Client: The target is a transcriptional repressor from Eubacteriales: MNGKISRQGRQVLAVLSERRVHLTAEEIVRLLPDVGQATVYRSLEQLERLGQIRKLNLGKRSAYYEYARENHMHFVCDRCHEVIDVACDVTGVAREAGALFGHRVDRVEVTAGGLCAACIAQEQKEQQ

The starting nanobody, numbered sequentially along its chain, is: QVQLVESGGGLVQPGGSLRLSCAASGFTLRFRTMGWFRQDPGKEREFVAALRWRYDIIAYADSVKGRFTISRDNAKNTLYLQMNNPKPEDTAVYYCARAKAGPLQFEPEDYEYWGQGTQVTVSS

The predicted pose of the binder on its target:
């Protein structure tokens, strides 16, 4: 870890690891004014390659980034594009994916999509 | 009915302070970015500050960094802009707005609800 991640890369990692957040690259740039924009993007690519963060291509506009954690899935709202973590043991999905033909499963991501409760309520108000 | 209402504008001396408020009713702000914009007559609305409500993540325009502070009060469903050390060039109508989405947004077209504005005048 220490030999592969610069001080500025560790700053990027800390933004994602200290809280449960789902941030765009631009938001991370804004949170780190002392780190150049190009350095933030390179750091995100390196951290993803190292498996320390995940890139989530869940919205129309920009990818979200999160700290890599086990045993959760995502709910993604189609209207507001917020990402909600749902605690979930996904290891059963990995076993099923590998069992039929002997595949080696190196990663599993589970996503549910739809409309969050807040957006449902807002649509009901807009229809009244 | 959804509504954003700004208040707290007025005349302020250079080097003084002023606090703007934006009260929201009729919708939740939890999954949205809120923003402050300002506008001179005949010009486009200019980004001032934004806050992603869920995570309390904040961005400022370069022209106001270190002088203005955006904040929120969850219990009152209210956004604030504390304006310290205002300059004559900060004179404008200030608007509160709610973005279409949760992540930070910086352009007026990314915002879907707007208040009516409150005038801030910094004497020269």
């Amino acid at each position: 870890m220490n030999g592969k991640i610069s001080r500025q890369g560790r700053q990027v990692l800390a933004v994602l690891s200290e809280r449960r957040v789902h941030l765009t690259a631009e938001e991370i740039v804004r949170l780190l004014p002392d780190v150049g924009q190009a350095t933030v993007y390179r750091s995100l690519e390196q951290l993803e390659r190292l498996g320390q963060i995940r890139k989530l291509n869940l919205g129309k506009r920009s990818a979200y980034y999160e700290y890599a954690r086990e045993n959760h899935m995502h709910f993604v709202c189609d209207r507001c594009h917020e990402v909600i973590d749902v605690a979930c043991d996904v290891t059963g999905v990995a076993r099923e994916a590998g069992a039929l033909f002997g595949h080696r499963v190196d990663r599993v991501e589970v996503t549910a999509g739809g409309l969050c409760a807040a957006c449902i309520a807002q649509e009901q108000k807009e229809q009244q | 009915q959804v509504q954003l209402v700004e208040s707290g504008g007025g005349l302020v001396q250079p080097g003084g302070s002023l606090r703007l408020s934006c009260a929201a009713s009729g919708f939740t702000l939890r999954f949205r970015t809120m923003g402050w914009f300002r506008q001179d007559p005949g010009k486009e609305r200019e980004f001032v500050a934004a806050l992603r409500w869920r995570y309390d993540i904040i961005a400022y325009a370069d022209s106001v960094k270190g002088r203005f502070t955006i904040s929120r009060d969850n219990a009152k469903n209210t956004l604030y802009l504390q304006m310290n050390n205002p300059k004559p060039e900060d004179t404008a109508v200030y608007y509160c707005a709610r973005a279409k989405a949760g992540p930070l947004q910086f352009e007026p077209e990314d915002y879907e609800y707007w208040g009516q504005g409150t005038q801030v005048t910094v004497s020269s």

Consultant: All structures and binding effects here are computed, not measured.

Client: Is I58T predicted to let the binder engage the target more strongly?

Consultant: Yes, more strongly, so this variant becomes the reference. Binder position 58, in CDR2, has no lasting target contact as either isoleucine or threonine. Elsewhere, the binder's Gln105 and Asp110 lose their bonds to target Arg61, so the contacts don't explain the gain.

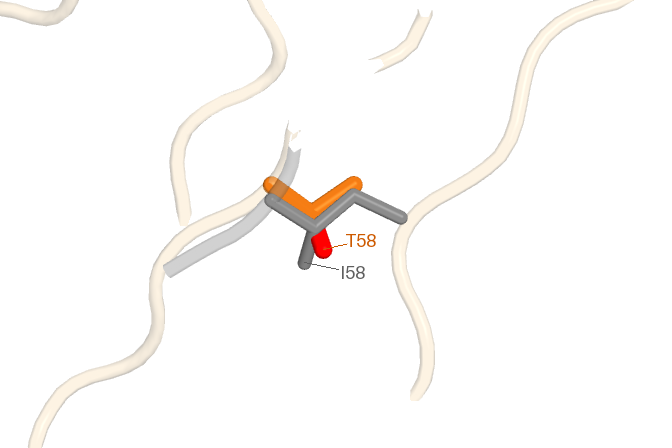
I58T, with no target residue near enough to draw; close-ups show the old side chain in gray, the new in orange and target residues in blue. In every panel, a dashed line is a polar contact in that particular model; some don't hold up in repeat predictions, and the text doesn't count them.

Client: Is it correct to say that L104W outperforms the reference in predicted binding?

Consultant: Incorrect; it underperforms badly. The binder's Leu104, in CDR3, rests against target Glu27 and hydrogen-bonds to it through its own backbone. With tryptophan, no reliable complex emerges. The large indole may not fit against this helix.

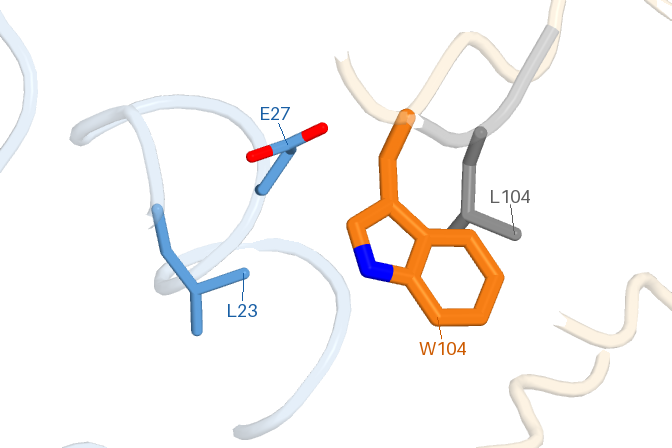
L104W beside target Leu23 and Glu27.

Client: Rank R30S+E107S against the reference: which is expected to bind more strongly?

Consultant: The variant appears stronger, and both changes carry forward. Neither the binder's Arg30, in CDR1, nor its Glu107, in CDR3, has a persistent target contact. The new Ser30 grazes target Ala118, Ser107 stays clear, and binder Gly26 gains a backbone hydrogen bond to target Gln122. CDR1 may settle better against that helix, but neither change can be credited alone.

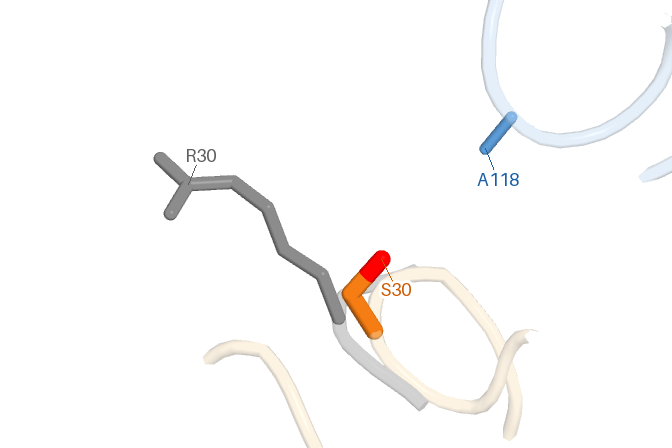
R30S near target Ala118.

Client: Will R52Y+D110G strengthen the modelled binding?

Consultant: No, it is predicted to be far weaker, with no dependable placement on the target. In the reference, the binder's Arg52, in CDR2, forms salt bridges with target Glu27 and Glu82 and hydrogen-bonds to the backbone of target His22. Binder Asp110, in CDR3, again pairs with target Arg61. Tyrosine and glycine remove both binder charges, a plausible cause, though their shares can't be separated.

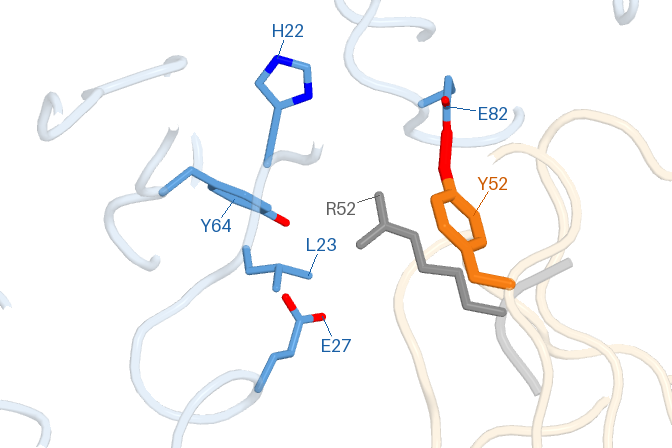
R52Y among target His22, Leu23, Glu27, Tyr64 and Glu82.

Client: Would it be correct to expect R54K to outperform the reference?

Consultant: Incorrect; it underperforms in the prediction. Lysine at this CDR2 position keeps arginine's salt bridge with target Glu82 and its hydrogen bond to the backbone of target Val83. However, the binder's Gly26 and Thr28 lose backbone hydrogen bonds to target Gln122. Arginine's broader tip may hold the binder at a better angle, so charge alone seems insufficient.

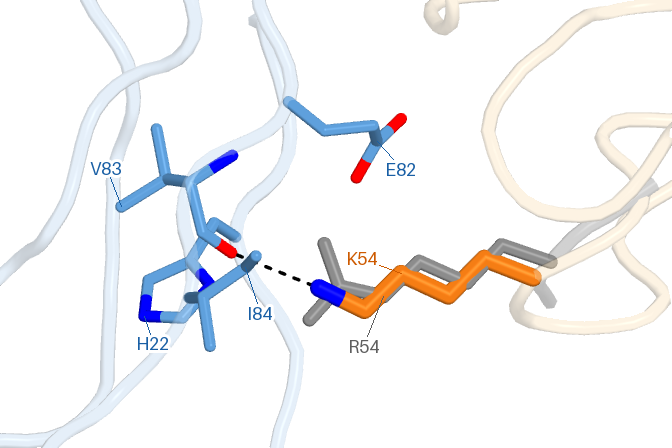
R54K with target His22, Glu82, Val83 and Ile84.

Client: Between L104Y and the reference, which is predicted to bind more strongly?

Consultant: The reference, by a wide margin. Tyrosine replaces the binder leucine lying against target Glu27 and, like tryptophan, leaves no credible bound arrangement. A rigid aromatic ring seems a poor substitute for a compact, branched side chain here.

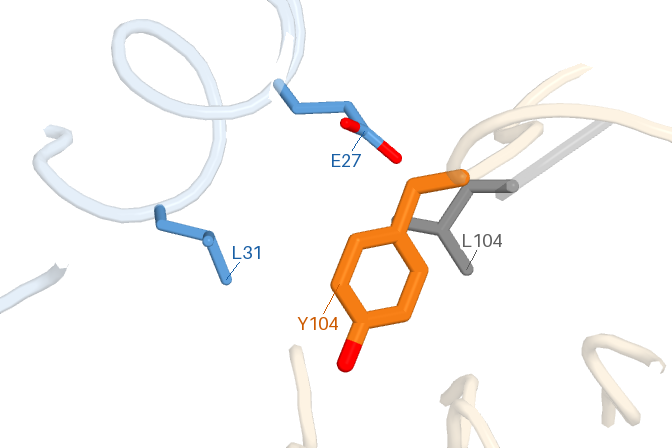
L104Y beside target Glu27 and Leu31.

Client: Should R32S make the binder engage the target more strongly?

Consultant: No, about as strongly in the prediction, so the reference stays. The binder's Arg32, in CDR1, leans on target Cys80 but also brings its positive charge near target Arg79. Serine gives up both the contact and the repulsion, which may cancel out.

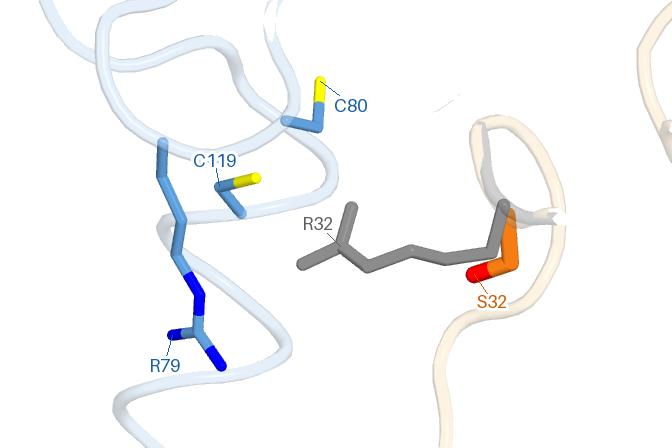
R32S near target Arg79, Cys80 and Cys119.

Client: Is it correct that S30D+I57F beats the reference in computed binding?

Consultant: Incorrect; it falls far short and yields no trustworthy complex. Binder Ser30 only brushes target Ala118, while binder Ile57, in CDR2, makes a hydrophobic contact with target Leu31. Phenylalanine could crowd that contact, or aspartate could be unwelcome near the alanine; this pair doesn't tell us which.

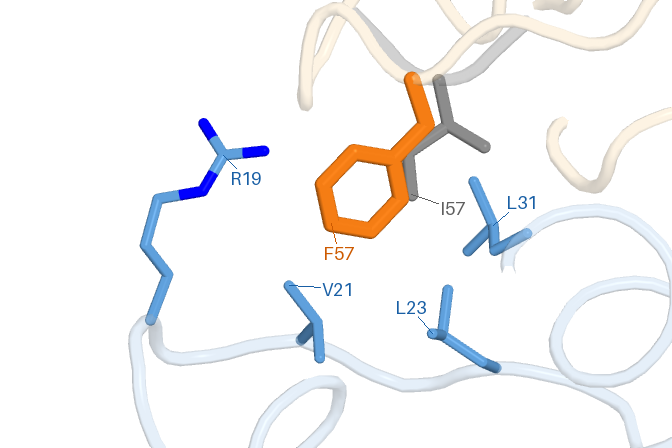
I57F with target Arg19, Val21, Leu23 and Leu31.

Client: How does Y55F rank against the reference?

Consultant: The reference is predicted to bind more strongly. The binder's Tyr55, in CDR2, lays its ring against target Val21 and Leu23 and makes a backbone hydrogen bond to target Arg19. Phenylalanine keeps all that but loses the hydrogen bonds to the backbone and side chain of target His22. The missing hydroxyl is the likely cost.

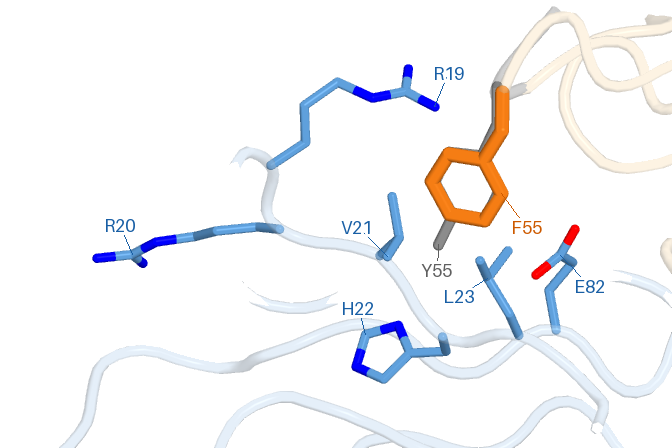
Y55F along target Arg19, Arg20, Val21, His22 and Leu23, with Glu82 nearby.

Client: Will L104G give stronger predicted engagement?

Consultant: No, much weaker, and the binder finds no convincing position. Glycine could in principle keep the backbone bond to target Glu27, but it removes the side chain resting there and loosens the loop. Since the aromatics also fare badly, binder position 104 seems to need leucine's particular size and shape.

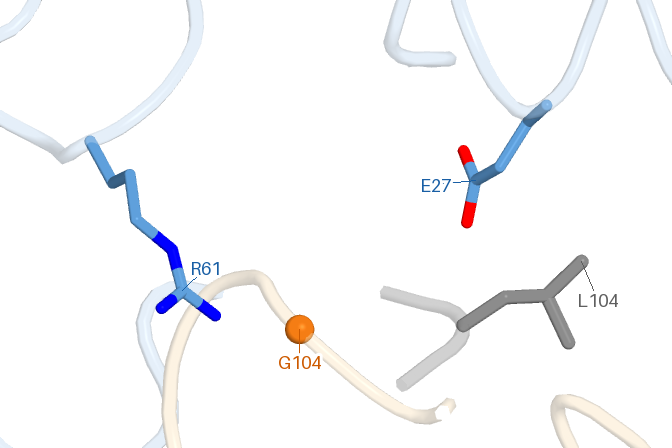
L104G laid onto the earlier design's pose, with target Glu27 and Arg61.

Client: Is it correct to say that F31H outperforms the reference?

Consultant: Correct; it is predicted to outperform it and becomes the new reference. The binder's Phe31, in CDR1, touches target Cys80, Glu82, Ile84, Cys116 and Ala118. Histidine keeps Cys80, Glu82 and Ala118 and lets the others go. A smaller, polar ring may sit more comfortably beside the acidic Glu82, although no new bond appears to support that.

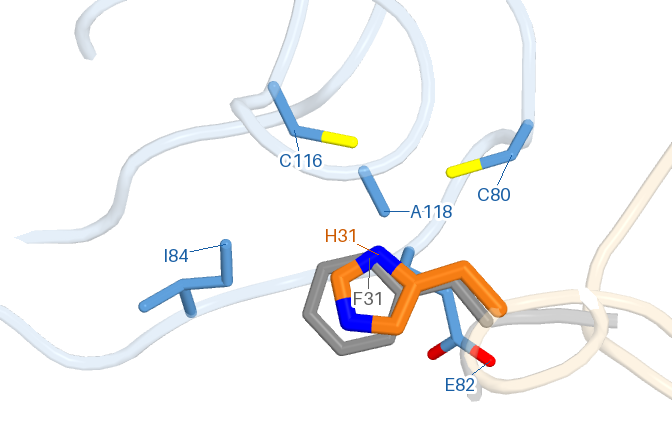
F31H among target Cys80, Glu82, Ile84, Cys116 and Ala118.

Client: Rank F106L against the reference: which should bind more strongly?

Consultant: Neither; they look equivalent in the prediction, and phenylalanine stays. The binder's Phe106, in CDR3, lies across target Glu26 and Arg30, whereas leucine only skims them. Close contact at this spot apparently contributes little.

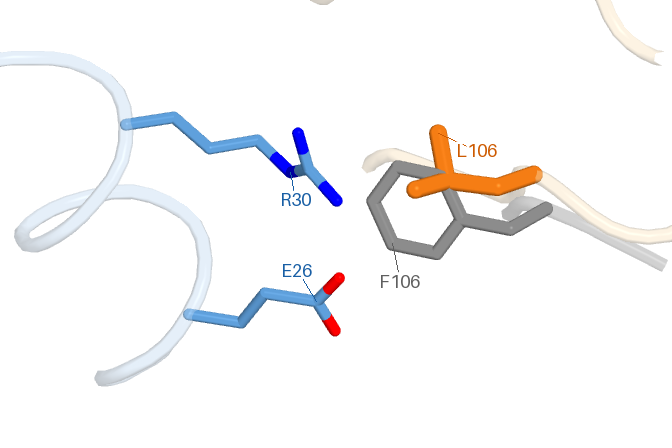
F106L facing target Glu26 and Arg30.

Client: Is G26T+R32G expected to tighten the binder's hold?

Consultant: No, it is expected to weaken it greatly. In CDR1, Thr26 loses glycine's backbone hydrogen bond to target Gln122 and only grazes that residue and target Lys125. Gly32 trades arginine's contact with target Cys80 for a backbone bond to target Glu82.

Binder Phe27, Thr28 and Pro103 gain contacts, but binder His31 comes away from target Glu82 and binder Arg54 loses its salt bridge there. That disruption may outweigh the gains. Serine's neutral result at 32 doesn't clear glycine, so either change could be responsible.

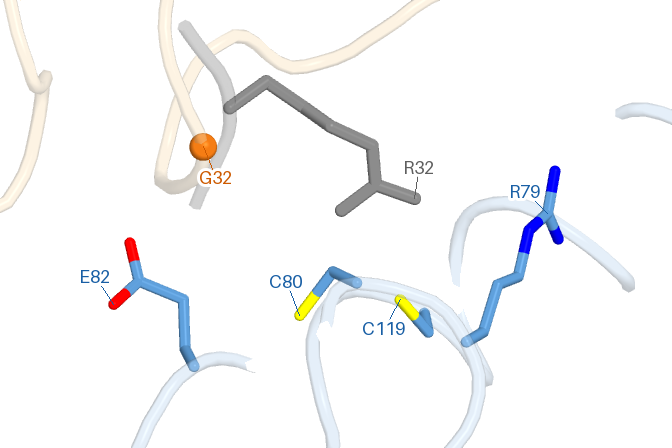
R32G near target Arg79, Cys80, Glu82 and Cys119.

Client: Would I be correct to expect Q105D to bind better than the reference?

Consultant: Incorrect; its predicted binding is weaker. The binder's Gln105, in CDR3, hydrogen-bonds to target Arg61, and aspartate turns that into a salt bridge. Binder Ala101 also gains contact with target Cys80, but binder Asp110 loses its own bridge to Arg61. The aspartates may compete for the same partner.

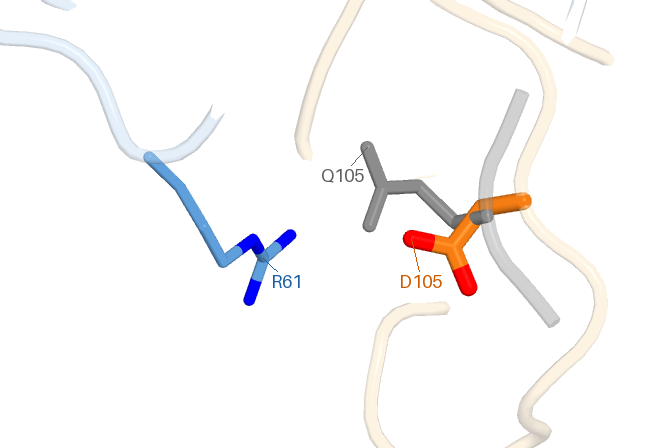
Q105D beside target Arg61.

Client: Which ranks higher for modelled binding, Q105Y or the reference?

Consultant: The reference appears stronger. Tyrosine rests against target Arg61 without glutamine's hydrogen bond, and binder Ala101 again reaches target Cys80. Together with aspartate, this suggests that a neutral, flexible hydrogen-bonding side chain suits binder position 105 better than a charge or a ring.

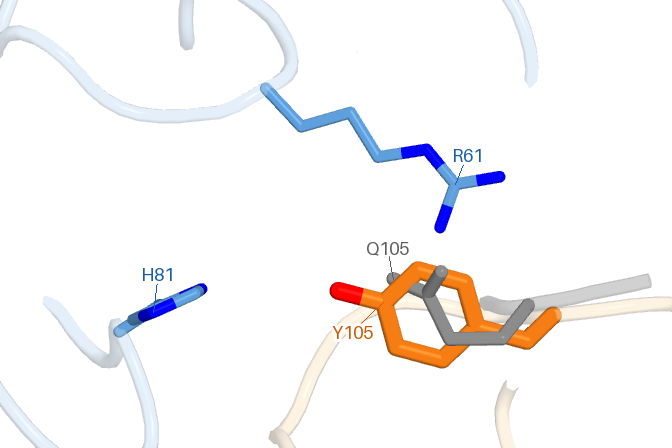
Q105Y with target Arg61 and His81.

Client: Will E112L let the binder engage more strongly?

Consultant: No, less strongly by prediction. The binder's Glu112, in CDR3, just reaches target Arg79, while leucine makes no lasting contact. Binder Thr28 gains a hydrogen bond to target Lys125, and binder Arg98 leaves the like charge of Arg79 but loses its hydrogen bond to target Gln122. The glutamate may help hold Arg98 in place by offsetting the nearby positive charges.

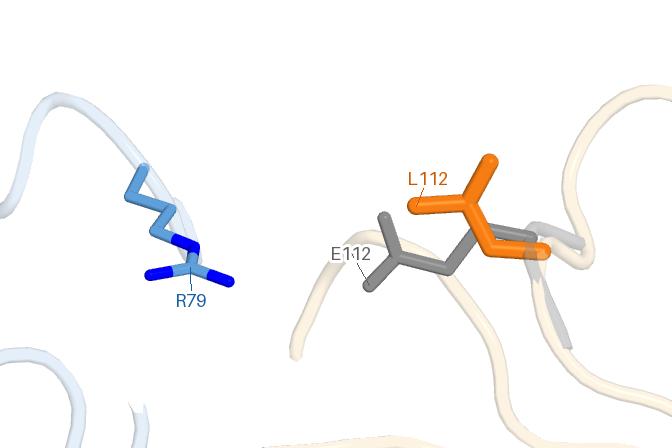
E112L near target Arg79.

Client: Is it correct that R32K+I57K outperforms the reference?

Consultant: Incorrect; it is predicted to be far weaker, with no reliable binding geometry. Lysine at binder position 32 preserves the positive charge that arginine holds near target Cys80 and Arg79. At 57, it puts a charge where isoleucine nestles against target Leu23 and Leu31. That looks the likelier problem chemically, but it isn't tested alone.

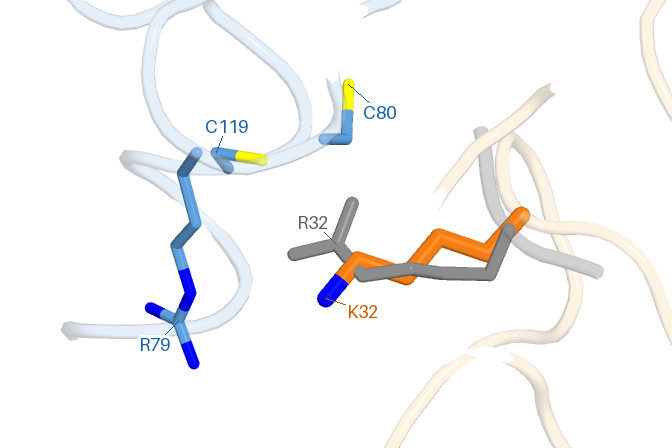
R32K near target Arg79, Cys80 and Cys119.

Client: Rank Y113T against the reference: which has the stronger predicted binding?

Consultant: The reference does. The binder's Tyr113, in CDR3, hydrogen-bonds to target Glu126, and threonine, presumably too short, makes no sustained contact. Binder His31 gains target Cys119 but loses Glu82, and binder Gly26 loses its bond to target Gln122. Binder Arg98 also moves away from target Arg79, but easing that repulsion apparently doesn't compensate.

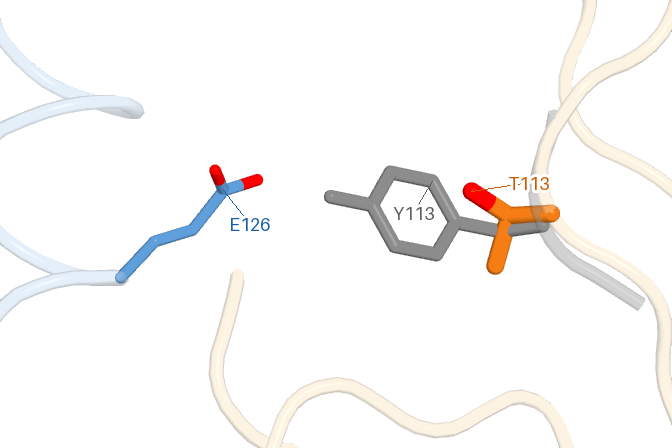
Y113T with target Glu126.

Client: Which design comes out best overall?

Consultant: The one carrying R30S+F31H+I58T+E107S. It is predicted to bind far better than the start, with moderate confidence in the modelled interface.

Its sequence is: QVQLVESGGGLVQPGGSLRLSCAASGFTLSHRTMGWFRQDPGKEREFVAALRWRYDITAYADSVKGRFTISRDNAKNTLYLQMNNPKPEDTAVYYCARAKAGPLQFSPEDYEYWGQGTQVTVSS

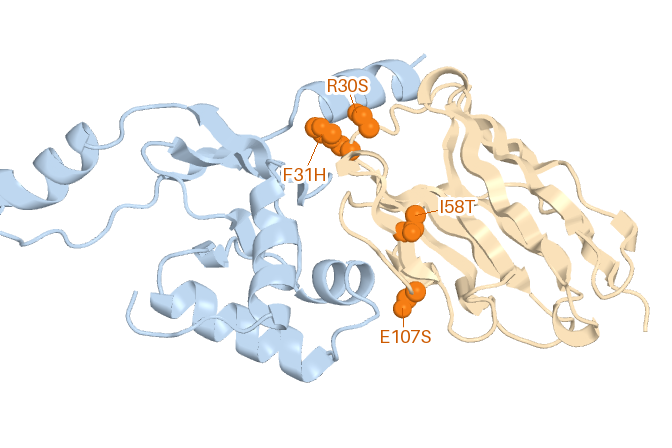
The final complex, with the target in pale blue, the binder in pale orange and side chains that differ from the start as orange spheres.

Client: What does this target want from a binder?

Consultant: In CDR2, the predictions favor arginines at 52 and 54 facing the target's acidic Glu27 and Glu82, a tyrosine at 55 whose hydroxyl reaches target His22, and isoleucine at 57 against target Leu23 and Leu31. The evidence for 52 and 57 comes only from paired changes.

In CDR3, they favor leucine at 104 against target Glu27, glutamine at 105 with aspartate at 110 around target Arg61, glutamate at 112, and a tyrosine at 113 reaching target Glu126. Aspartate at 110 is likewise never tested alone.

In CDR1, they prefer histidine to phenylalanine at 31, beside target Glu82, and a backbone that bonds to target Gln122. Threonine at 58 and the serine pair at 30 and 107 help with little direct contact, while serine at 32 and leucine at 106 are tolerated.

Above all, the predictions argue against aromatics or glycine at 104. They also disfavor lysine at 54, removing the hydroxyl at 55, an acid or a ring at 105, leucine at 112, shortening 113, and changes that pull the binder away from target Glu82 or Gln122.